# Nanobody substitutions against a Verrucomicrobiota ATP-binding cassette protein

The target is an ATP-binding cassette domain-containing protein from a Verrucomicrobiota bacterium.

Target sequence: MAIDPLRTRNLSAERANENGPAEIISNFTYRFRAGLFYHLSGSDLGGKRLLLQILGLLLPPDSGEVIVDGCAVTDLGVDDLGEIRNRKYGFLFSSPFLLPAFTVLENVAMPLFKIAQVEAYEAKVITEEILDLVGVSRIATTSVGQLDELDETLAALARAVVHHPRVLIAELVGSKMRDREAELLLSTLRVSAQRLGLAVIATLAPHLSWRQADVRLEIGPEGVKEFFEGDPLG

Starting nanobody, numbered sequentially along the chain: QVQLQESGGGLVQAGGSLRLSCAASGSIPDDAIWGWYRQAPGKQREFVAISKLDEVEYAGSVKGRFTISRDNAKNTVYLQMNSLEPEDTAVYYCNVFNFDNDYWGQGTQVTVSA

Backbone model:
Amino acid sequence: MAIDPLRTRNLSAERANENGPAEIISNFTYRFRAGLFYHLSGSDLGGKRLLLQILGLLLPPDSGEVIVDGCAVTDLGVDDLGEIRNRKYGFLFSSPFLLPAFTVLENVAMPLFKIAQVEAYEAKVITEEILDLVGVSRIATTSVGQLDELDETLAALARAVVHHPRVLIAELVGSKMRDREAELLLSTLRVSAQRLGLAVIATLAPHLSWRQADVRLEIGPEGVKEFFEGDPLG
Amino acid sequence: QVQLQESGGGLVQAGGSLRLSCAASGSIPDDAIWGWYRQAPGKQREFVAISKLDEVEYAGSVKGRFTISRDNAKNTVYLQMNSLEPEDTAVYYCNVFNFDNDYWGQGTQVTVSA
């Protein structure tokens, strides 16, 4: 029996919004399976961002449970949640948090130094394999401050997955890219999910229309609707 | 080839401060990666701080309280630890790293009493 990377049970949350309706998630129960790319879609006012933050353990829910790699995490203290985020999660934000003076290889290896007792040679081998997977081996020794937007984002993706997390949270994918570059990034995310056996959960930049996600979860005022690859999107 | 020697550990009451030093023997490039790690009894070694050139990164549990700094002329890295808590009690290790070489000091004990 395979353990799901991420599950929710009766997850509910509401956040006030001074300039519009409250963001609301009501009784969300779901299983995020390994190896799949999940697109969270819907209006900005439907709670899409709130759900992504709760799934990423960046905000607590008001009620219900989040279960990471088979372990309920809802009642854990700040330090224990931080440890789980460091070990079980990768994060890819619209503005990647890479260190400009560090090389691609150094940046991507960083999670191995921070959360694992990995010897230097082993860290190098693991990191080079991930660089190859995401297509940035050619720039391994380049300082991140010298990269263009796509290469910087692919390096950030590599860093987000080098420690073999169970869940990758990706926010506003493609927000600073032309459609061709964004399509490459999205395809790389999907391949990464499959090859590394992780659940990728992403929101896309507003200008993108991408229909190759394995599952689309549309968050709206009537709740969350699930659509599979090939369903009409409207 | 490179040997690291930590100093500055000791016993301090909660709320107090300590400054750790780590001096390296041998040639250290200006762009070397320096780090501090710690290991409390019965726990795994954990990340505290890392520095390359003028860029630094801290563990969340020490951010705002600890400061890493360097003196390249003395081949020395420092860890200024303020507002110490009993949970900071550990052996603190200095590290200098590249992918071909990974140098560690012997550690210095820091004990924070309630």
């Amino acid at each position: 029996m395979a353990i799901d990377p991420l599950r929710t049970r009766n997850l509910s949350a509401e956040r006030a919004n001074e300039n519009g309706p409250a963001e609301i998630i009501s009784n969300f129960t779901y299983r995020f399976r390994a190896g799949l790319f999940y697109h969270l879609s819907g209006s900005d006012l439907g709670g899409k961002r709130l759900l992504l933050q709760i799934l990423g353990l960046l905000l607590p829910p008001d009620s219900g449970e989040v279960i990471v790699d088979g372990c309920a995490v809802t009642d854990l203290g700040v330090d224990d949640l931080g440890e789980i985020r460091n070990r079980k999660y990768g994060f890819l934000f619209s503005s990647p948090f890479l260190l400009p003076a560090f090389t691609v290889l150094e940046n991507v290896a960083m999670p191995l130094f921070k959360i694992a007792q990995v010897e230097a040679y082993e860290a190098k081998v693991i990191t080079e394999e991930i660089l190859d997977l995401v297509g940035v081996s050619r720039i391994a020794t380049t300082s991140v401050g010298q990269l263009d937007e796509l290469d910087e984002t692919l390096a950030a993706l590599a860093r987000a997955v080098v420690h073999h997390p169970r869940v990758l949270i990706a926010e506003l994918v493609g927000s600073k890219m032309r459609d061709r570059e964004a399509e490459l990034l999205l395809s790389t995310l999907r391949v990464s999910a499959q090859r590394l056996g992780l659940a990728v959960i992403a929101t896309l930049a507003p200008h993108l229309s991408w229909r190759q996600a394995d599952v689309r979860l549309e968050i709206g005022p009537e709740g969350v609707k699930e659509f599979f690859e090939g369903d009409p999107l409207g | 080839q490179v040997q690291l020697q930590e100093s500055g550990g000791g016993l301090v009451q909660a709320g107090g401060s300590l400054r750790l030093s780590c001096a390296a023997s041998g040639s250290i490039p200006d762009d070397a990666i320096w780090g501090w790690y710690r290991q409390a009894p019965g726990k795994q070694r954990e990340f505290v701080a890392i520095s390359k050139l003028d860029e630094v990164e801290y563990a969340g549990s020490v951010k705002g309280r600890f400061t890493i700094s360097r003196d390249n002329a003395k081949n020395t890295v420092y860890l200024q630890m303020n507002s110490l808590e009993p949970e900071d009690t550990a052996v603190y290790y200095c590290n200098v790293f590249n992918f071909d070489n990974d140098y560690w000091g012997q550690g210095t004990q820091v004990t924070v009493s309630a």

However plausible they look, the structures and binding effects here are computed predictions, not measurements.

## 1. F97W + D102S

In the binder's CDR3, F97 rests against target F113 and A120, and D102 also meets A120. This design's affinity is estimated to be close to that of the start, which remains the reference. W97 keeps only F113, and S102 just grazes A120, so the larger ring seems to add nothing in this pairing.

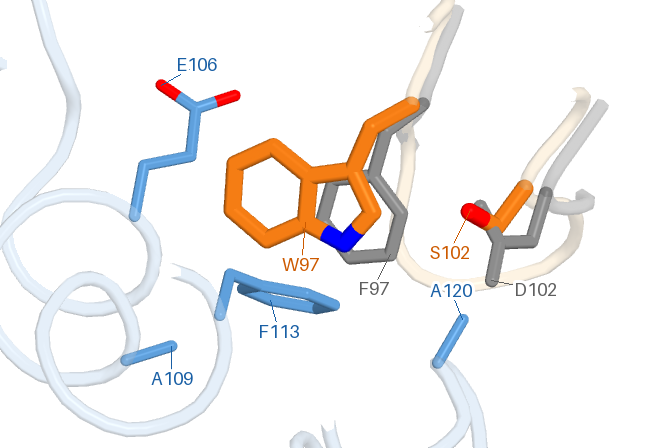
F97W + D102S near target E106, A109, F113 and A120, with old side chains gray, new ones orange and target residues blue. These views use one predicted model apiece and draw its polar contacts as dashes; the text counts only contacts that most of the models share.

## 2. I50Q + E55L

In CDR2, I50 lies against target M110, while E55 contacts target L99 and A101 and hydrogen-bonds to the A101 backbone. The variant loses a great deal of predicted affinity. No reliable binding pose emerges. A polar amide may suit the methionine poorly, and a leucine side chain cannot hydrogen-bond, so either substitution could be responsible.

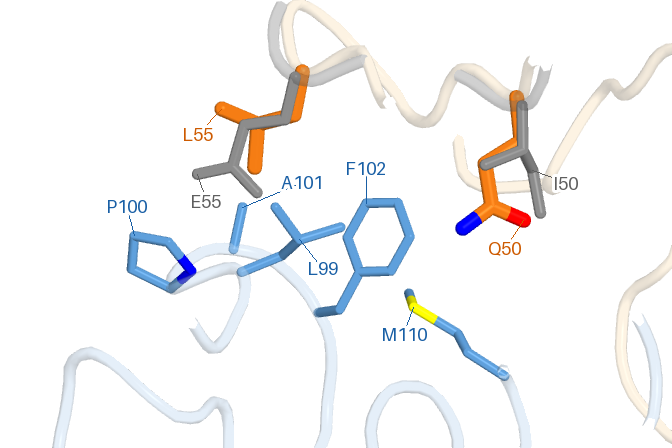
I50Q + E55L with target L99, P100, A101, F102 and M110.

## 3. I33F + K52F

I33 in CDR1 and K52 in CDR2 both touch target F102 and E106. K52 also forms a salt bridge with E106 and a hydrogen bond to the target's A101 backbone. The pair is expected to weaken binding sharply. The binder's placement becomes uncertain, perhaps because the rings crowd this spot or E106 loses its positive partner.

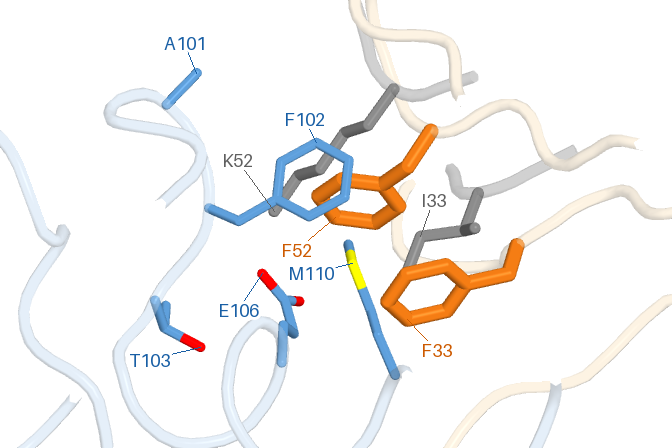
I33F + K52F with target A101, F102, T103, E106 and M110.

## 4. N101D

N101 in CDR3 has no lasting contact with the target. Given N101D, the design is expected to roughly equal the reference in binding, and it is not carried forward. The aspartate only brushes target A120, probably too lightly to matter.

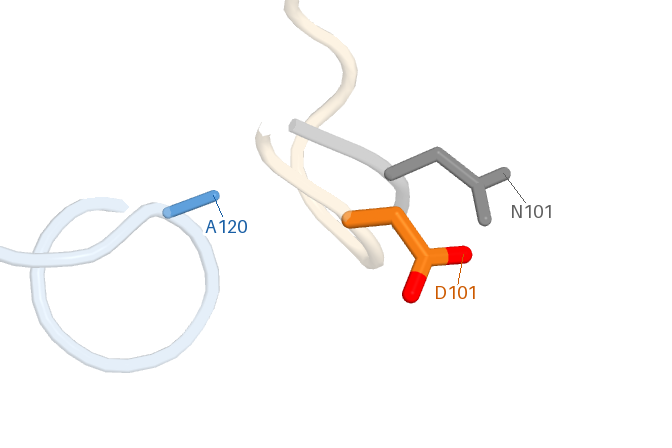
N101D beside target A120.

## 5. V56S + D102E

V56 in CDR2 makes no consistent target contact, and D102 in CDR3 leans on target A120. If both substitutions are introduced, binding is predicted to improve greatly, making this the new reference.

E102 still lies against A120 and now hydrogen-bonds to its backbone, while S56 stays off the target. Glutamate's extra methylene plausibly supplies the reach, though an indirect contribution from S56 cannot be excluded.

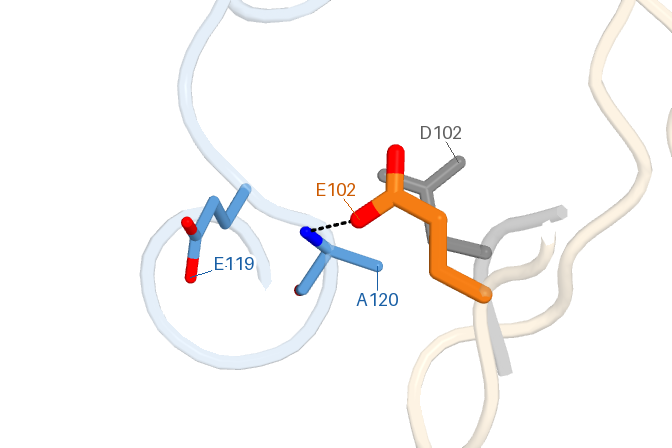
D102E with target E119 and A120.

## 6. L53I + D100Y

L53 in CDR2 skims target A101, and D100 in CDR3 forms a salt bridge with target K124. The variant's affinity is estimated to be far below the reference's. The binder sits differently, with Y100 against target M110, P111 and R159 and I53 lacking a steady partner. Losing the charge pair may release CDR3 from its site.

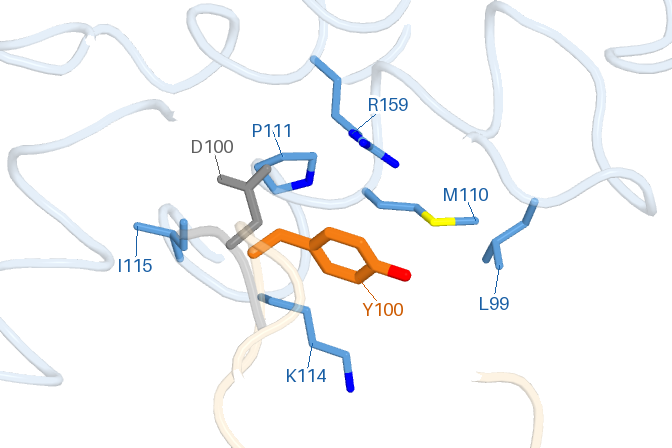
D100Y near target M110, P111 and R159, with the old binder overlaid on the new pose.

## 7. K52M + D100Y

Binder K52 contacts target F102 and pairs with target E106, while binder D100 pairs with target K124. This design loses affinity in the prediction. The pose changes again, putting M52 on target Q53 and Y100 on target M110 and P111. Neither replacement is charged, which suggests the salt bridges help orient the binder.

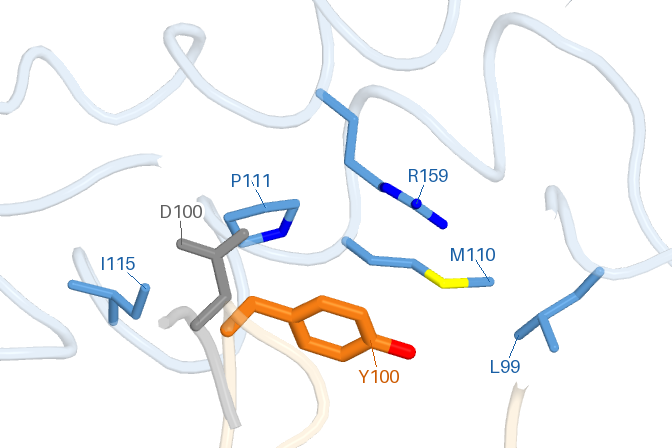
D100Y near target M110, P111 and I115, with the old binder superimposed on the new pose.

## 8. I33K + E102L

Binder I33 sits against target F102 and E106, and binder E102 hydrogen-bonds to the backbone of target A120. I33K + E102L is expected to weaken binding severely. The modelled complex is too uncertain to read. Leucine's side chain cannot make that hydrogen bond, and lysine may fit the aromatic contact poorly despite the nearby glutamate.

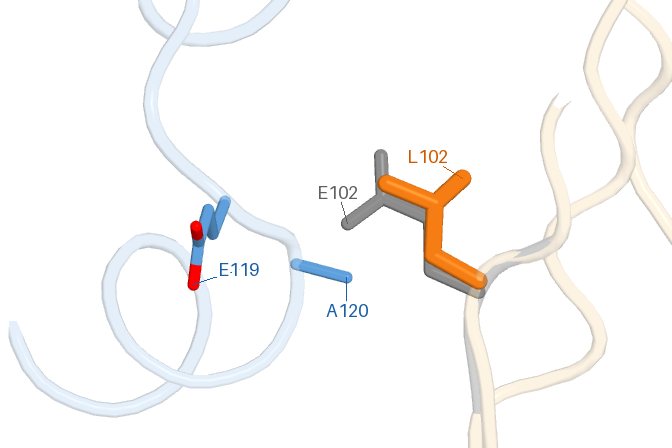
E102L near target E119 and A120, with the variant placed in the reference pose.

## 9. L53Y + E55F

In CDR2, L53 lightly touches target A101, while E55 meets target L99 and A101 and bonds to the latter's backbone. Given these substitutions, the design is expected to fall short of the reference in binding.

Y53 remains marginal. F55 contacts target L99 and F102 without the hydrogen bond, and binder I33 loses target E106. The aromatic packing apparently fails to repay those losses.

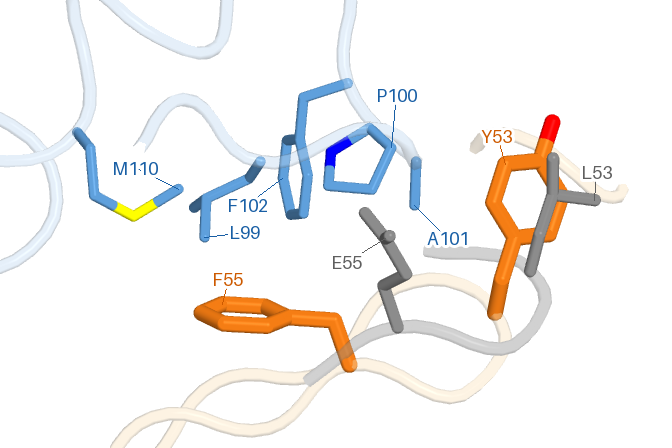
L53Y + E55F with target L99, P100, A101, F102 and M110.

## 10. F97K

In the current reference, CDR3 residue F97 rests only on target F113. If F97K is introduced, binding is predicted to improve, and this design becomes the reference.

K97 reaches both target F113 and A120. Lysine's flexible hydrocarbon stem can probably do the packing while its charged tip stays solvated. Contacts alone do not fully explain the gain, since F97 also reaches A120 in the starting design.

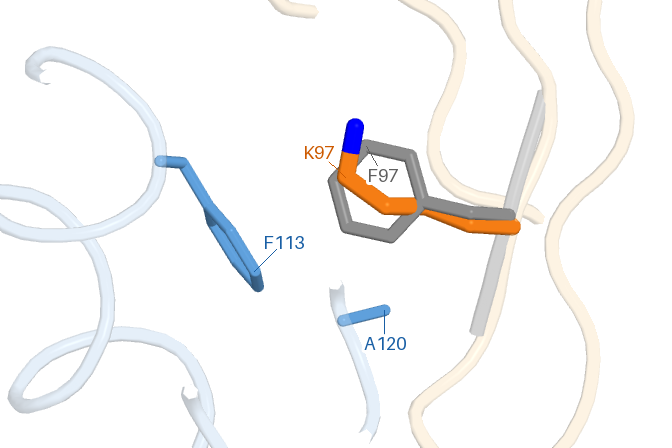
F97K with target F113 and A120.

## 11. D100W

Binder D100 makes the salt bridge to target K124. The D100W variant's affinity is estimated to be much lower than the reference's. It has no dependable pose. This single substitution shows the position matters by itself, probably through its charge, although tryptophan's bulk may also hurt.

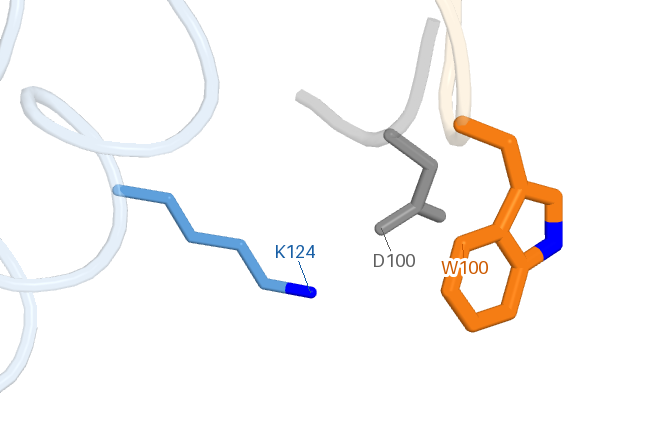
D100W near target K124, with the variant placed in the reference pose.

## 12. E57H + K97L

E57 in CDR2 lies along target K114 and forms a salt bridge with it, while binder K97 contacts target F113 and A120. The design suffers a large loss of computed affinity. Without a trustworthy pose, the cause is unclear: histidine may fit badly, or branched leucine may not substitute for flexible lysine.

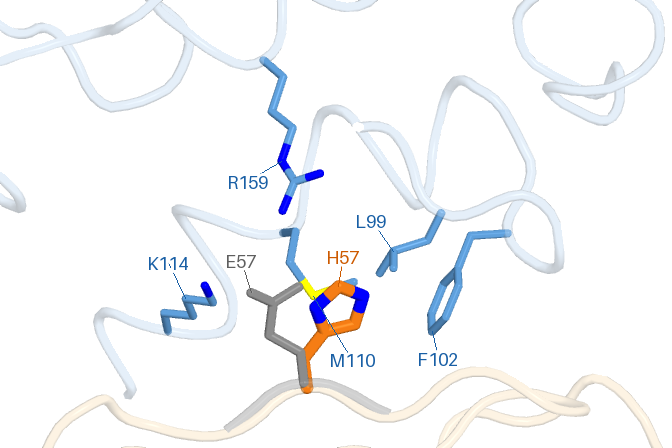
E57H near target M110, K114 and R159, with the variant placed in the reference pose.

## 13. E55Y + K97F

Binder E55 lies along the target loop at L99, P100 and A101, and binder K97 meets target F113 and A120. The combination is expected to weaken binding greatly.

F97 keeps both contacts, but Y55 touches only target F102. Binder K52 and L53 lose target A101, and binder I33 trades target F102 for F113. A loosened hold on the loop probably compounds the cost of reversing F97K.

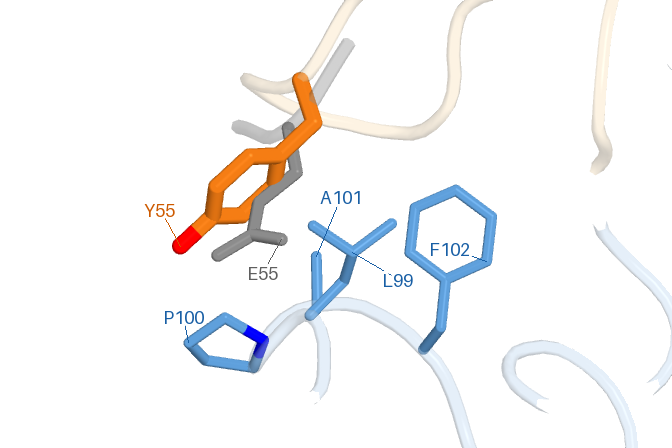
E55Y with target L99, P100, A101 and F102.

## 14. I33L + F99S

Binder I33 touches target F102 and E106. F99 in CDR3 nestles among the target's helical residues L105, E106, A109, F113 and K124. Given both substitutions, the design is expected to bind far more weakly than the reference. No clear pose results. Serine likely leaves the ring's space empty, though the altered branching at binder position 33 may contribute.

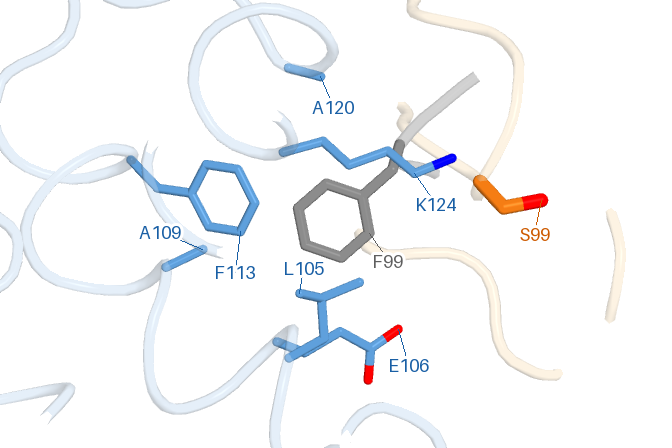
F99S near target L105, A109, F113 and K124, with the variant placed in the reference pose.

## 15. S51P

S51 in CDR2 makes only glancing contact with target F102. If S51P is introduced, predicted binding drops steeply, and the binder cannot be placed reliably. So faint a contact does not explain this. Proline restricts the backbone and removes its amide hydrogen, which could displace the neighboring binder residues I50 and K52.

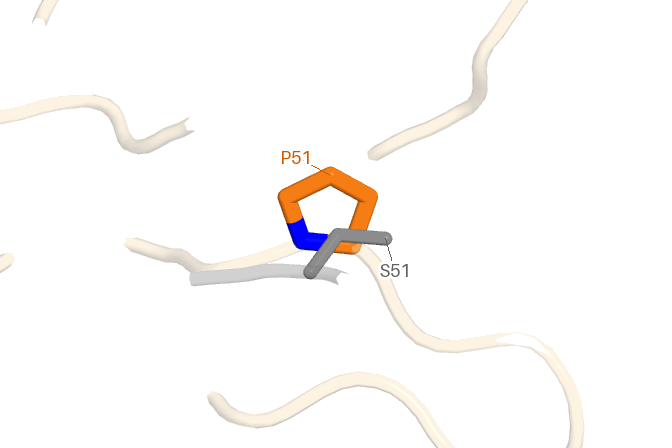
S51P with the variant placed in the reference pose and no target residue close enough to draw.

## 16. F99Y

Binder F99 fills the space between target L105, E106, A109, F113 and K124. The F99Y design's affinity is estimated to be far lower than the reference's. Y99 hydrogen-bonds to target E128 but retains only K124 of the former contacts. The largely nonpolar pocket seems unable to accommodate the hydroxyl, and the new bond does not compensate.

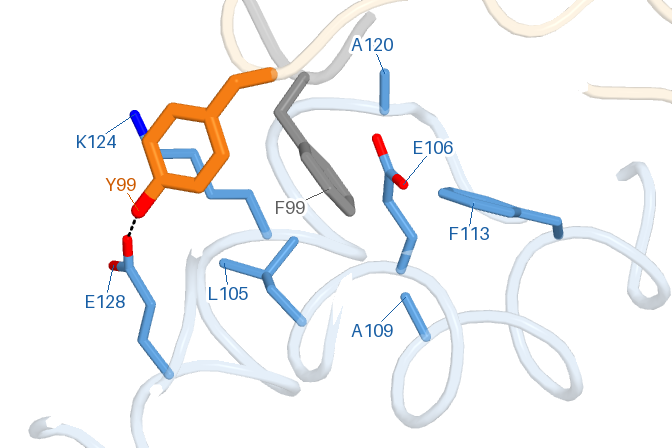
F99Y with target L105, E106, A109, F113, K124 and E128.

## 17. A32V + E57V

A32 in CDR1 has no persistent target contact, and E57 in CDR2 forms the salt bridge with target K114. The variant gains predicted affinity and becomes the reference.

V57 gives up the bridge to rest on target M110, while V32 stays off the target. Binder I33, R45 and F99 gain target F113, A116 and A123 respectively, and binder K52 loses target A101. Valine against methionine may let the interface settle more closely, but V32 could also help by shaping CDR1.

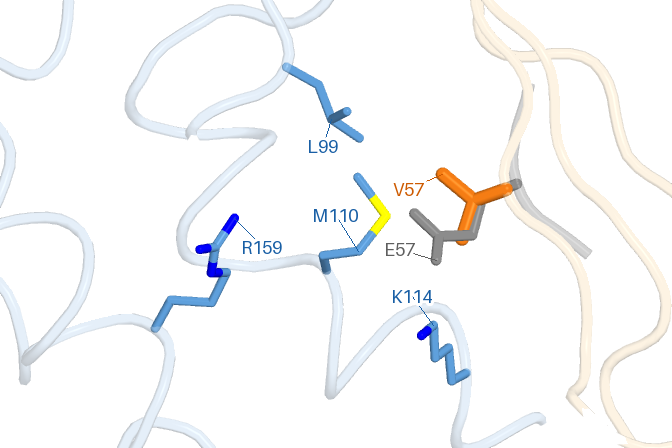
E57V with target L99, M110, K114 and R159.

## What the predictions favor

The best design is number 17, carrying A32V + V56S + E57V + F97K + D102E. It is predicted to bind far better than the start, with a confidently modelled interface.

Final sequence: QVQLQESGGGLVQAGGSLRLSCAASGSIPDDVIWGWYRQAPGKQREFVAISKLDESVYAGSVKGRFTISRDNAKNTVYLQMNSLEPEDTAVYYCNVKNFDNEYWGQGTQVTVSA

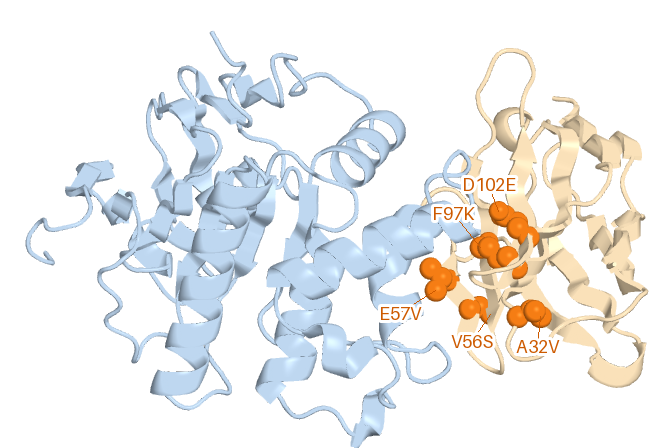
The final complex, with the target pale blue, the binder pale orange and side chains that differ from the start as orange spheres.

The predictions favor a hydrophobic center: phenylalanine at binder position 99 against the target helices, I33 on target F102 and F113, and I50 and V57 on target M110. Lysine is preferred to phenylalanine at binder position 97. Framework residues Y37, Q44, R45 and F47 add contacts along target F113 to Q117, but are never varied.

Around that center, they favor binder D100 opposite target K124, binder K52 opposite target E106, and glutamates at binder positions 55 and 102 reaching the target backbone at A101 and A120. The salt bridge to target K114 appears dispensable. Single substitutions support the preferences at binder positions 97, 99 and 100, while the others rest on pairs.

In the binder, the predictions argue against tyrosine at 99, proline at 51, and aromatic rings at 55 or 100. Every design that alters I33, I50 or K52 also fares worse, though always alongside a second substitution.